# Fv design against a type II toxin-antitoxin system RelE/ParE family toxin

Target, a RelE/ParE family toxin from Caulobacteraceae: MRRLDITARARRDTAAALRDSLRNFGPVAVDRYILLIEQAYADLCADPERPGARPDPEISPDLRLYPLRLSRMRVPPEDRVGRPRHIVAFRFDGATVRIVRLLHDGMDLPRRLG

Starting Fv (heavy chain H: and light chain L:, each numbered sequentially): VH: EVQLVESGGGLVQPGGSLRLSCAASGFKFKLSHMSWVRQAPGKGLEWVSVINSRRTTNYADSVKGRFTISRHNSKNTLYLQMNSLRAEDTAVYYCARISFSERVWGQGTTVTVSS VL: DIVMTQSPSFLSASVGDRVTITCRASQGIDDALAWYQQKPGKAPKLLIYAADYLSSGVPSRFSGSGSGTEFTLTISSLQPEDFATYYCQQDDIFSISTFGQGTKLEIK

Co-folded model of the target and the binder:
């Protein structure tokens, strides 16, 4: 199991997503979204090449995208997020999974890369 | 309704060990981030450790390698194993539930490290 | 590690005064900042989370502001029950959590 490293940019993205969830759906929804995010990070640390963790060759050969919805069914049904809209952008090596961004699927994913 | 009750504090000699417990009720413990925070007599708050719902942990540098946070989800109990205790570990230790919009603290348990 | 620095360390004020306490982060923390009130012999009480959201049951005379590296807690009209020690905390639920050193607010 690889170590998890979350970048400052990914932390800012996550705070924005949680603020939106709180505003729109209340604190129980926020708790469920946190659980989903943590499940997704655990799933990537166990297998960063799991189905749906796709490279994006137009961005970078070592950057992968993973929709949160693909970890949704690994959460007990009573605690699930209904329509999770965020995508994890990450890198990994033999020791570490590095979370780079948490992006809304309605964003222009093509490119805000530096 | 949310309650956190710490126990296991006491007097211990330098170099000794102590295990703190925190009994939790009124929320889904298994889904929660849990934390220990301490306060030395007359001093400010110092974060000690955190454990998330996936048992990922982190520690303050001052306790890393000596303290271990853990959880028993079926017992709704958080633990802090404290080894190689030093005089500067003397404090009231608070158990806290951490969520995005909520922070609930217990009343604390006192640890005194003295010869 | 992020260092949180509060100013002032001590503040003396009268009932009815407007009081401002500041907190500075050693690096950007966006809005991941909480404010706590602590009275002697009691556990801390959350006042403000996410820099400017008032916690449930906290009087509206308390407010928070700021983002990035600089944050303020304001009490618009000081009441007798507001004499306490105030702490800021870098409060990102996915990372290390650190407190400022505290600000003791005393009656003049």
């Amino acid at each position: 199991m690889r170590r998890l490293d979350i970048t400052a940019r990914a932390r800012r993205d996550t705070a924005a997503a949680l603020r939106d969830s709180l505003r729109n759906f209340g604190p129980v929804a926020v708790d469920r979204y946190i659980l989903l995010i943590e499940q997704a990070y655990a799933d990537l640390c166990a297998d960063p090449e799991r189905p749906g963790a796709r490279p994006d060759p137009e961005i970078s050969p070592d950057l992968r995208l993973y929709p949160l919805r693909l970890s949704r069914m690994r959460v007990p049904p009573e605690d699930r997020v209904g329509r999770p809209r965020h995508i994890v952008a990450f890198r990994f090596d033999g020791a570490t999974v590095r979370i780079v961004r948490l992006l809304h699927d309605g964003m222009d994913l093509p490119r805000r890369l530096g | 309704e949310v309650q956190l009750v710490e126990s296991g504090g006491g007097l211990v000699q330098p170099g000794g060990s102590l295990r703190l417990s925190c009994a939790a009720s009124g929320f889904k413990f298994k889904l929660s981030h849990m934390s220990w925070v301490r306060q030395a007599p007359g001093k400010g708050l110092e974060w000690v450790s955190v454990i998330n719902s996936r048992r990922t942990t982190n520690y303050a540098d001052s306790v890393k390698g000596r303290f271990t946070i853990s959880r028993h989800n079926s017992k709704n109990t958080l633990y802090l194993q404290m080894n190689s205790l030093r005089a500067e570990d003397t404090a009231v230790y608070y158990c806290a539930r951490i969520s995005f919009s909520e922070r609930v603290w217990g009343q604390g348990t006192t640890v005194t490290v003295s010869s | 590690d992020i260092v949180m620095t509060q100013s002032p360390s001590f503040l003396s004020a009268s009932v009815g005064d407007r009081v401002t306490i500041t907190c500075r982060a050693s690096q950007g923390i966006d809005d991941a900042l909480a404010w706590y009130q602590q009275k002697p012999g009691k556990a801390p009480k959350l006042l403000i989370y996410a820099a400017d959201y008032l916690s449930s049951g906290v009087p509206s005379r308390f407010s928070g502001s700021g983002s990035g590296t600089e944050f303020t807690l304001t009490i618009s009209s000081l009441q007798p029950e507001d004499f306490a020690t105030y702490y800021c905390q870098q409060d990102d639920i996915f990372s290390i959590s650190t407190f400022g050193q505290g600000t003791k607010l005393e009656i003049k």

All structures and changes in binding were computational predictions, and none was checked by experiment.

## Step 1

H:Leu31 to Phe, H:Ser53 to Asp and L:Asp31 to Leu were combined. The original leucine had touched target Leu35 and Asp79, the serine had hydrogen-bonded to target Glu38, and the aspartate had formed a salt bridge with target Arg19.

Against the starting design, the mutations were predicted to leave a far poorer binder, so the start remained the incumbent. No reliable complex emerged. Removing a salt bridge and placing an acid beside target Glu38 were both plausible causes.

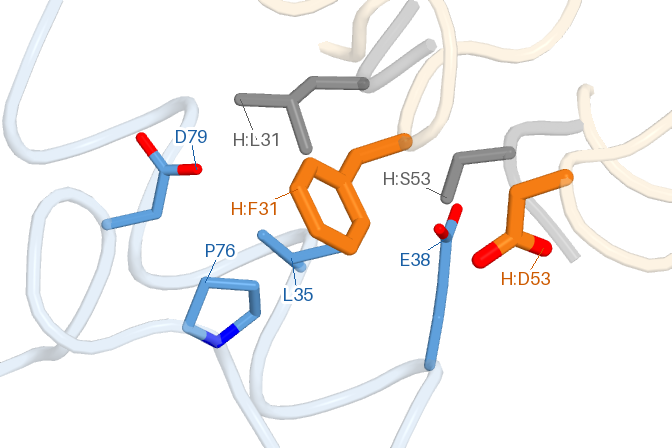
H:Leu31 to Phe and H:Ser53 to Asp, with old side chains gray, new ones orange, and target Leu35, Glu38 and Asp79 blue. These views use one predicted model apiece and draw its polar contacts as dashes; the text counts only contacts that most of the models share.

## Step 2

L:Phe94 to Arg replaced a CDR-L3 ring that lay against target Ile6, Thr14, Ile37 and Glu38.

The predicted affinity trailed the incumbent's by a wide margin, and the mutation was dropped. The variant could not be placed with confidence. This largely nonpolar patch probably offered too little compensation for burying a charged group.

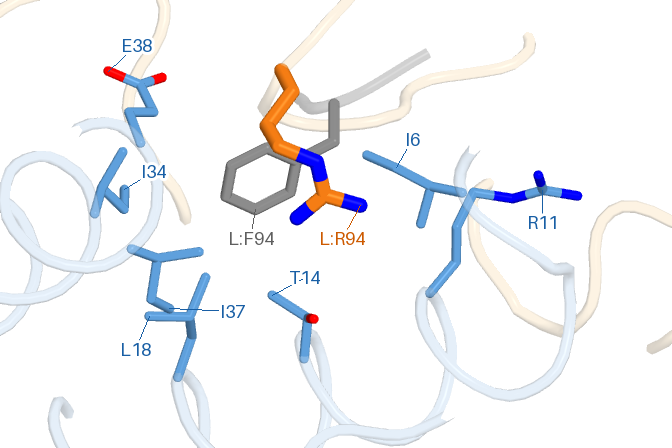
L:Phe94 to Arg, with target Ile6, Thr14, Ile37 and Glu38.

## Step 3

H:Leu31 to Phe came with L:Asp92 to Lys and L:Phe94 to Gly. The old residues had contacted, respectively, target Leu35 and Asp79, target Arg11, and the patch around target Ile6 and Ile37.

Of the two designs, the incumbent was by far the better predicted binder and was retained. The variant's binding geometry was uncertain. Glycine may have emptied the patch and lysine may have repelled target Arg11, but the effects could not be separated.

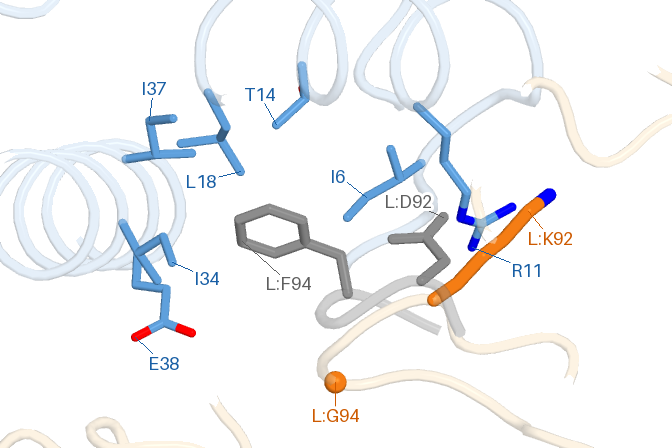
L:Phe94 to Gly and L:Asp92 to Lys, overlaid on the incumbent's pose, with target Ile6, Arg11, Thr14 and Ile37.

## Step 4

H:Thr56 to Phe changed a CDR-H2 residue that had no consistent contact with the target.

The bottom line was greatly improved predicted binding, and the variant became the incumbent. The ring reached target Met1, Leu4, Ala42 and Cys45, while H:Phe100 exchanged a contact with target Arg19 for one with Ile34. The gain most likely came from covering hydrophobic surface that threonine was too short to reach.

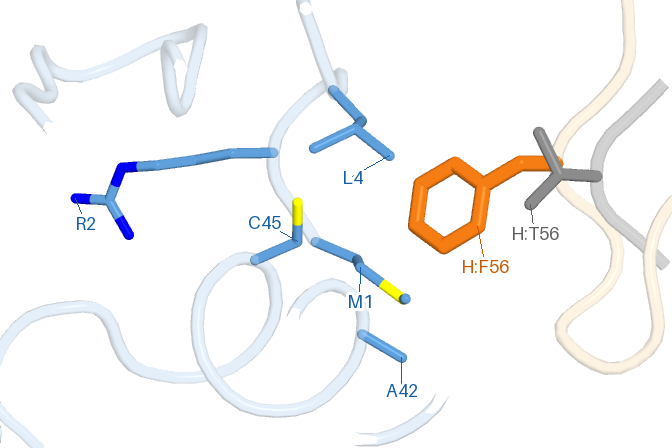
H:Thr56 to Phe, with target Met1, Leu4, Ala42 and Cys45.

## Step 5

H:Lys28 to Tyr was paired with L:Phe94 to Leu. The lysine had formed salt bridges with target Glu78 and Asp79, and the phenylalanine had rested among target Ile6, Thr14, Ile34, Ile37 and Glu38.

The expected effect was much weaker binding, so the incumbent stayed. No dependable pose was found. Tyrosine lacked the charge to pair with the acidic loop, and leucine may have underfilled the ring's site; either could have been responsible.

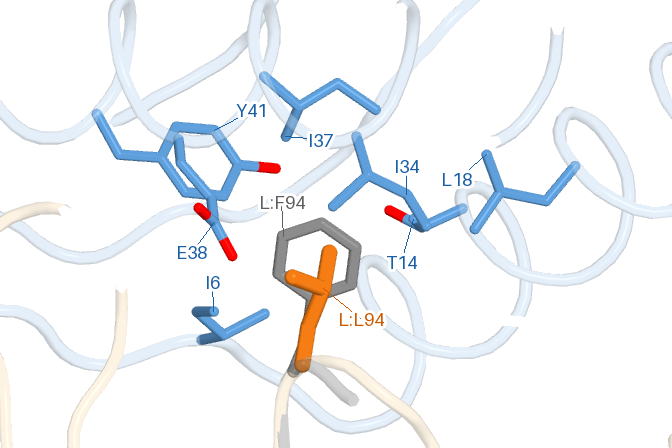
L:Phe94 to Leu, with target Ile6, Thr14, Ile34, Ile37 and Glu38.

## Step 6

H:Arg54 to Lys accompanied H:Ser99 to Asp. The CDR-H2 arginine had lain against target Glu38 and Ala42, and the CDR-H3 serine had only grazed target Asp31.

Against the incumbent, the pair was predicted to give a better binder, and both were carried forward. H:Lys54 kept the old contacts and added a hydrogen bond to target Gln39. H:Asp99 still only brushed target Asp31, but H:Ser101 now hydrogen-bonded to that residue and H:Phe100 reached target Pro27. The benefit could have come from the lysine's new bond, a better seated CDR-H3, or both.

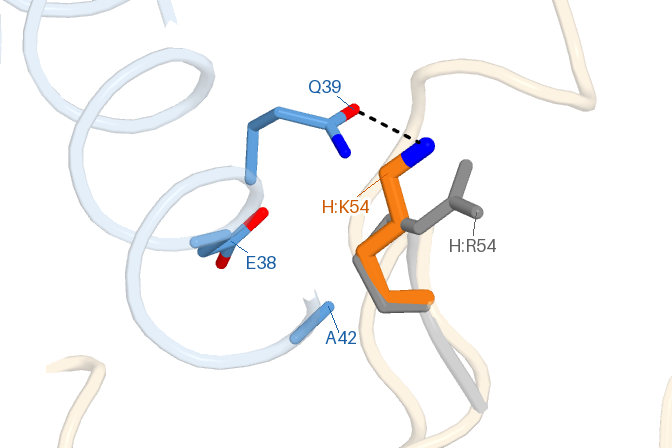
H:Arg54 to Lys, with target Glu38, Gln39 and Ala42.

## Step 7

H:Leu31 to Asn altered a CDR-H1 residue that touched target Leu35 and Pro76.

The computed affinity roughly equalled that of the incumbent, which was kept. Asparagine stayed against target Leu35 and hydrogen-bonded to Asp79, and contacts shifted around CDR-H3 and L:Tyr49. The polar bond may simply have offset the loss of nonpolar contact.

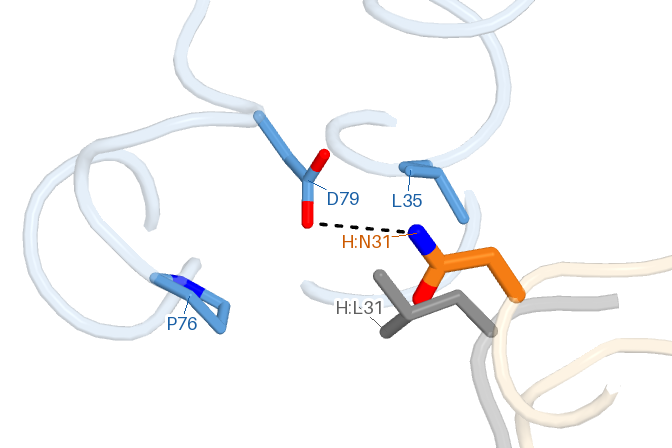
H:Leu31 to Asn, with target Leu35, Pro76 and Asp79.

## Step 8

The mutations were H:Asp99 to His, L:Tyr49 to Leu and L:Ile93 to Leu. The aspartate had skimmed target Asp31, the framework tyrosine had touched target Pro27, and the CDR-L3 isoleucine had met target Ile34.

Between incumbent and variant, the better predicted binder was the incumbent, so none was adopted. H:His99 grazed target Ile34, L:Leu49 met target Leu22, and L:Leu93 met target Leu18. H:Phe100 left target Leu22, Pro27 and Val30 for Asp31 and Leu35. Displacing that ring from its nonpolar site may have outweighed a new backbone hydrogen bond between H:Ser53 and target Glu38.

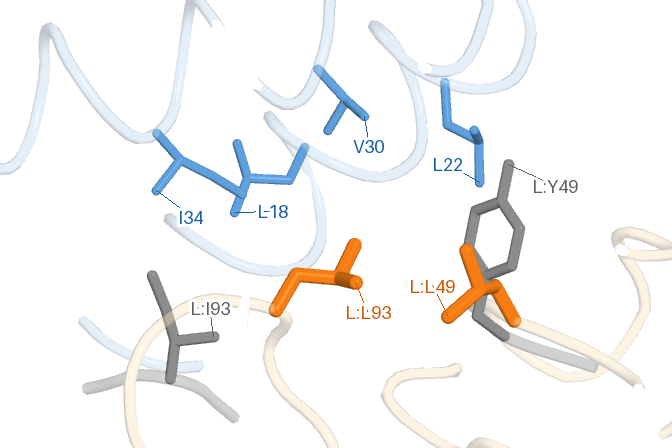
L:Ile93 to Leu and L:Tyr49 to Leu, with the incumbent overlaid on the variant's pose beside target Leu18, Leu22, Val30 and Ile34.

## Step 9

H:Phe100 to His, H:Ser101 to Ile and L:Ser95 to Tyr were made together. H:Phe100 had contacted target Leu22, Pro27, Val30 and Ile34. Both heavy-chain residues had hydrogen-bonded to target Asp31, while L:Ser95 had scarcely reached target Arg11.

The predicted result was far poorer binding, and the set was discarded. No trustworthy complex was obtained. A more polar ring and the loss of the H:Ser101 hydroxyl could both have loosened CDR-H3, though crowding by the tyrosine was also possible.

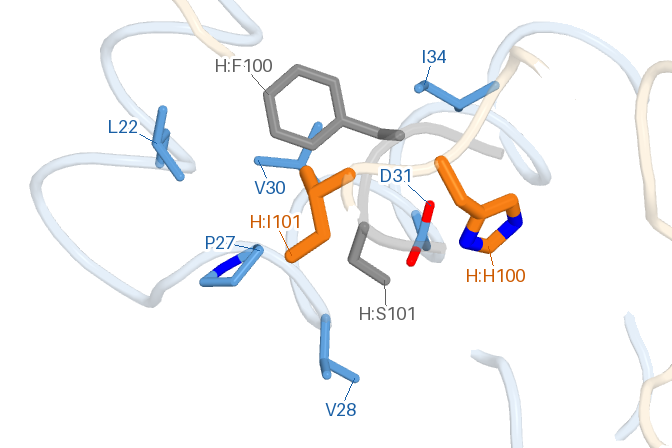
H:Phe100 to His and H:Ser101 to Ile, overlaid on the incumbent's pose, with target Leu22, Pro27, Val30, Asp31 and Ile34.

## Step 10

H:His33 to Arg replaced a CDR-H1 residue that touched and hydrogen-bonded to target Glu38.

Binding was expected to get stronger, and the variant became the incumbent. Arginine formed a salt bridge with target Glu38 and lay against Ile34, which H:Phe100 no longer touched. A long, positive side chain probably suited this acidic stretch of helix better than a mostly neutral histidine.

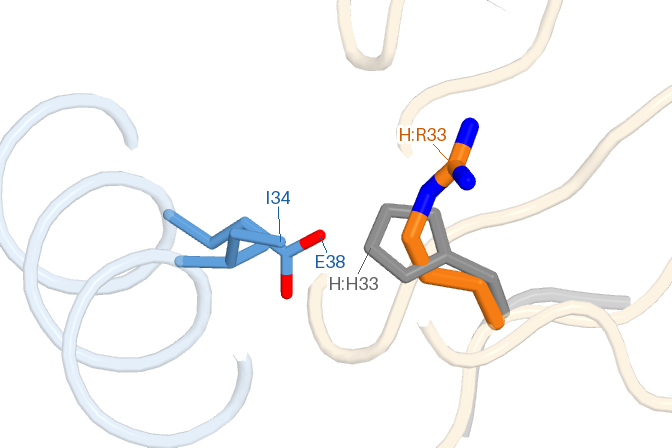
H:His33 to Arg, with target Ile34 and Glu38.

## Step 11

H:Leu31 to Thr, H:Asn52 to Tyr and H:Lys54 to Gln were combined. The leucine had touched target Leu35, Pro76 and Asp79, and the asparagine target Glu38. The lysine had spanned target Glu38, Gln39 and Ala42, hydrogen-bonding to Gln39.

Against the incumbent, the set was predicted to make a better binder, and all three were carried forward. H:Thr31 retained target Leu35 and H:Tyr52 retained Glu38. H:Gln54 preserved the lysine's contacts and added a backbone hydrogen bond to target Glu38, and the H:Ser53 bond to that residue became a backbone one. H:Phe56 gained target Glu38 and Tyr41 but left Cys45, while H:Arg33 lost its salt bridge to Glu38. A closer fit of CDR-H2 along the helix was a plausible explanation, although no single mutation could be credited.

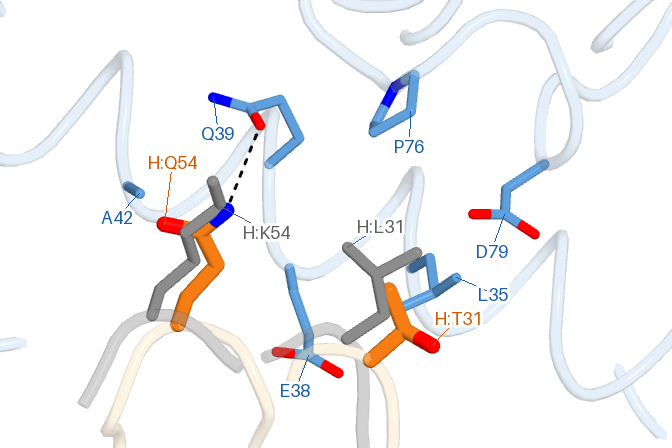
H:Lys54 to Gln and H:Leu31 to Thr, with target Leu35, Glu38, Gln39 and Ala42.

## Step 12

H:Lys28 to Arg was joined by H:Lys30 to Ser. The first lysine had paired with target Glu78 and Asp79, and the second had made no lasting contact.

The modelled affinity about matched the incumbent's, and neither mutation was kept. Arginine maintained both salt bridges and serine stayed off the target, consistent with a conservative exchange. L:Asp30 and L:Asp92 lost their salt bridges to target Arg12 without evident cost.

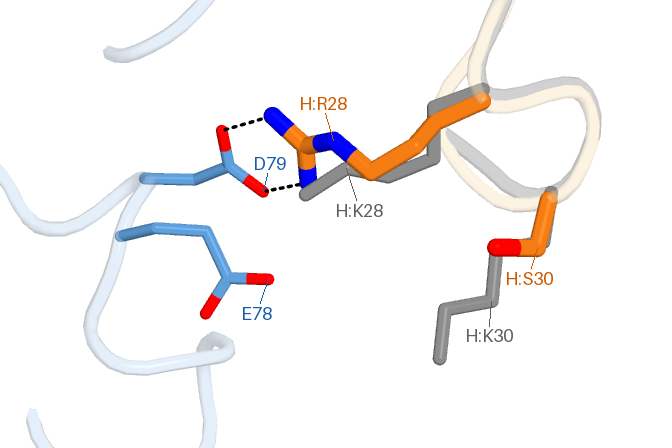
H:Lys28 to Arg and H:Lys30 to Ser, with target Glu78 and Asp79.

## Step 13

H:Gln54 to Arg restored the starting residue. Glutamine had contacted target Glu38, Gln39 and Ala42, with hydrogen bonds to the first two.

Of the two designs, neither was the better predicted binder, and the incumbent stayed. Arginine kept everything except the hydrogen bond to target Gln39. That bond was apparently worth little here, or the added positive charge near target Glu38 made up for it.

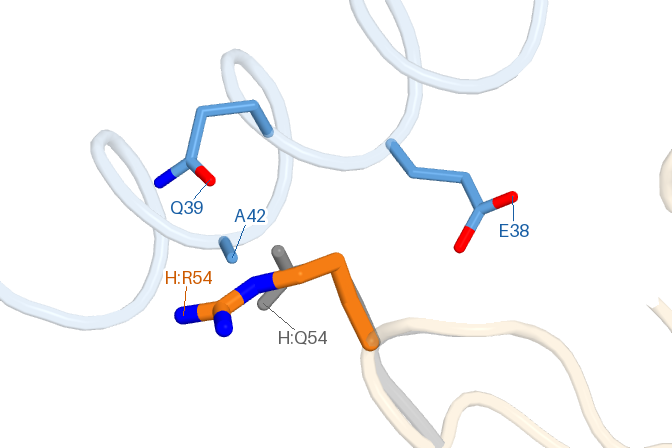
H:Gln54 to Arg, with target Glu38, Gln39 and Ala42.

## Step 14

L:Asp30 to Glu lengthened a CDR-L1 acid that formed a salt bridge with target Arg12.

On balance, predicted binding was essentially unaffected, and aspartate was retained. Glutamate made only glancing contact with target Arg12 and Ala15, and L:Asp92 also lost its bridge to Arg12. These ion pairs probably contributed little, as is common where water competes for the charges.

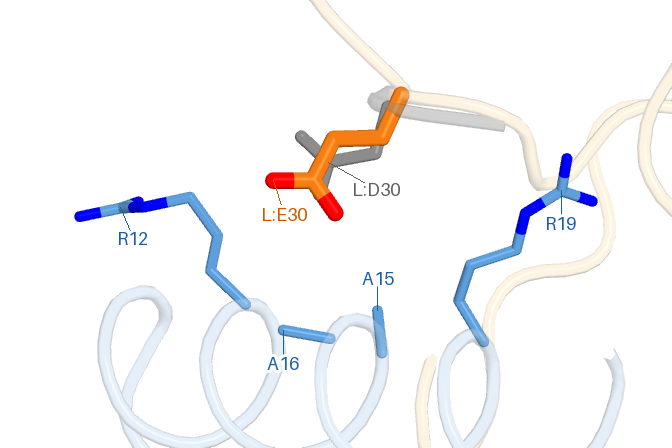
L:Asp30 to Glu, with target Arg12, Ala15, Ala16 and Arg19.

## Step 15

H:Asp99 to Thr came with L:Tyr49 to Val and L:Tyr53 to Glu. The aspartate had sat against the like-charged target Asp31, and both tyrosines had touched target Leu22.

The expected effect was weaker binding, so the incumbent stood. H:Thr99 only brushed target Asp31, L:Val49 made no stable contact, and L:Glu53 remained on target Leu22. H:Phe100 traded target Ile34 for Leu22, and H:Arg33 lost both its Ile34 contact and the salt bridge it had by then formed with target Asp31. Those losses, and less aromatic cover over target Leu22, may have outweighed any relief of charge repulsion.

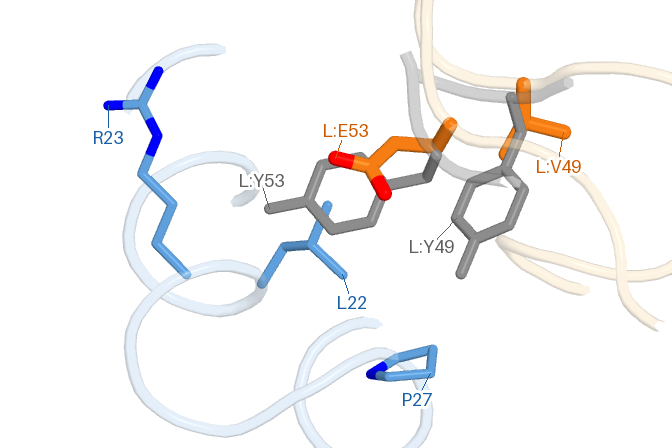
L:Tyr53 to Glu and L:Tyr49 to Val, with target Leu22, Arg23 and Pro27.

## Step 16

H:Lys28 to Arg was made alone, at the residue bridging target Glu78 and Asp79.

Against the incumbent, it was predicted to leave the binder about unchanged and was not adopted. Arginine held both salt bridges and added some packing against target Glu78. Positive charge seemed to matter more than which side chain supplied it.

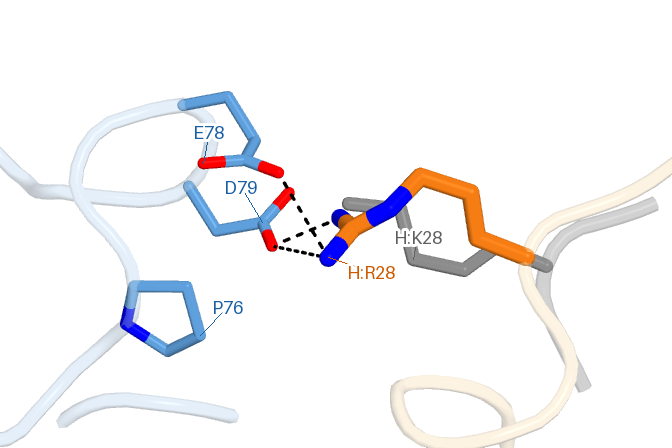
H:Lys28 to Arg, with target Pro76, Glu78 and Asp79.

## Step 17

H:Tyr52 to Phe removed the hydroxyl from a CDR-H2 ring lying against target Glu38.

The predicted affinity was about level with the incumbent's, and tyrosine stayed. Phenylalanine touched target Glu38 and Ile34, and L:Ser95 gained a hydrogen bond to target Arg11. Salt bridges from H:Arg33 to target Asp31 and from the light chain to target Arg12 disappeared. The hydroxyl appeared dispensable, though gains and losses may have cancelled.

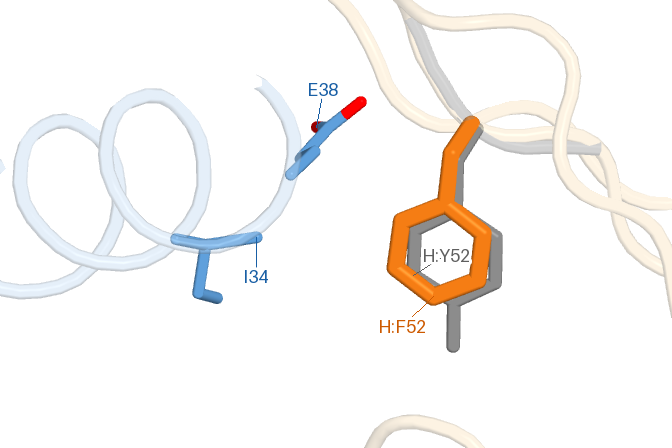
H:Tyr52 to Phe, with target Ile34 and Glu38.

## Final design

The best design overall was the incumbent from step 11: VH: EVQLVESGGGLVQPGGSLRLSCAASGFKFKTSRMSWVRQAPGKGLEWVSVIYSQRFTNYADSVKGRFTISRHNSKNTLYLQMNSLRAEDTAVYYCARIDFSERVWGQGTTVTVSS VL: DIVMTQSPSFLSASVGDRVTITCRASQGIDDALAWYQQKPGKAPKLLIYAADYLSSGVPSRFSGSGSGTEFTLTISSLQPEDFATYYCQQDDIFSISTFGQGTKLEIK

It carried H:Leu31 to Thr, H:His33 to Arg, H:Asn52 to Tyr, H:Arg54 to Gln, H:Thr56 to Phe and H:Ser99 to Asp, with the light chain unchanged. It was predicted to bind far better than the start, and its interface was modelled with confidence.

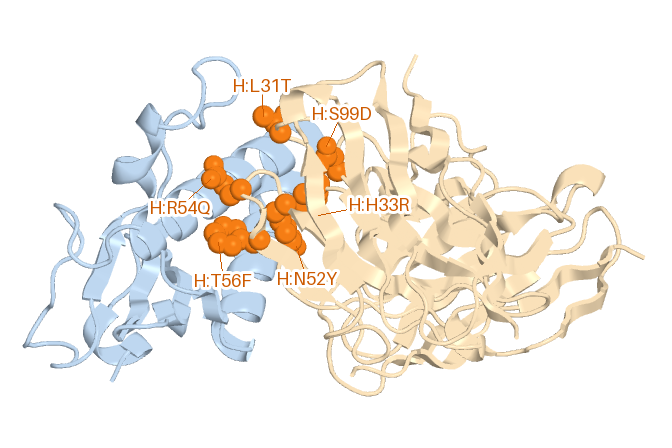
The final complex, with the target pale blue, the binder pale orange and side chains that differ from the start as orange spheres.

## What this target wants from a binder

The predictions favored aromatic rings on three nonpolar patches: H:Phe56 at target Leu4, Tyr41 and Ala42; L:Phe94 at target Ile6, Thr14 and Ile37; and H:Phe100 at target Pro27, Val30 and Ile34. Single mutations supported the first two, whereas H:Phe100 was changed only in combination.

Along the acidic helix, they favored arginine at H:33, with hydrogen bonds from H:Ser101 to target Asp31 and from H:Ser53 and H:Gln54 to target Glu38. Either lysine or arginine at H:28 suited target Glu78 and Asp79. There was also latitude at H:31 (Leu, Asn or Thr), H:52 (Tyr or Phe), H:54 (Gln or Arg) and L:30 (Asp or Glu).

The clearest thing to avoid was replacing L:Phe94, since every variant lacking it was predicted to bind far worse. With less certainty, because the mutations came in groups, the predictions also disfavored an acid at H:53, loss of the charge at H:28 or L:31, replacement of H:Phe100 and H:Ser101, and removal of the L:Tyr49 and L:Tyr53 rings beside target Leu22.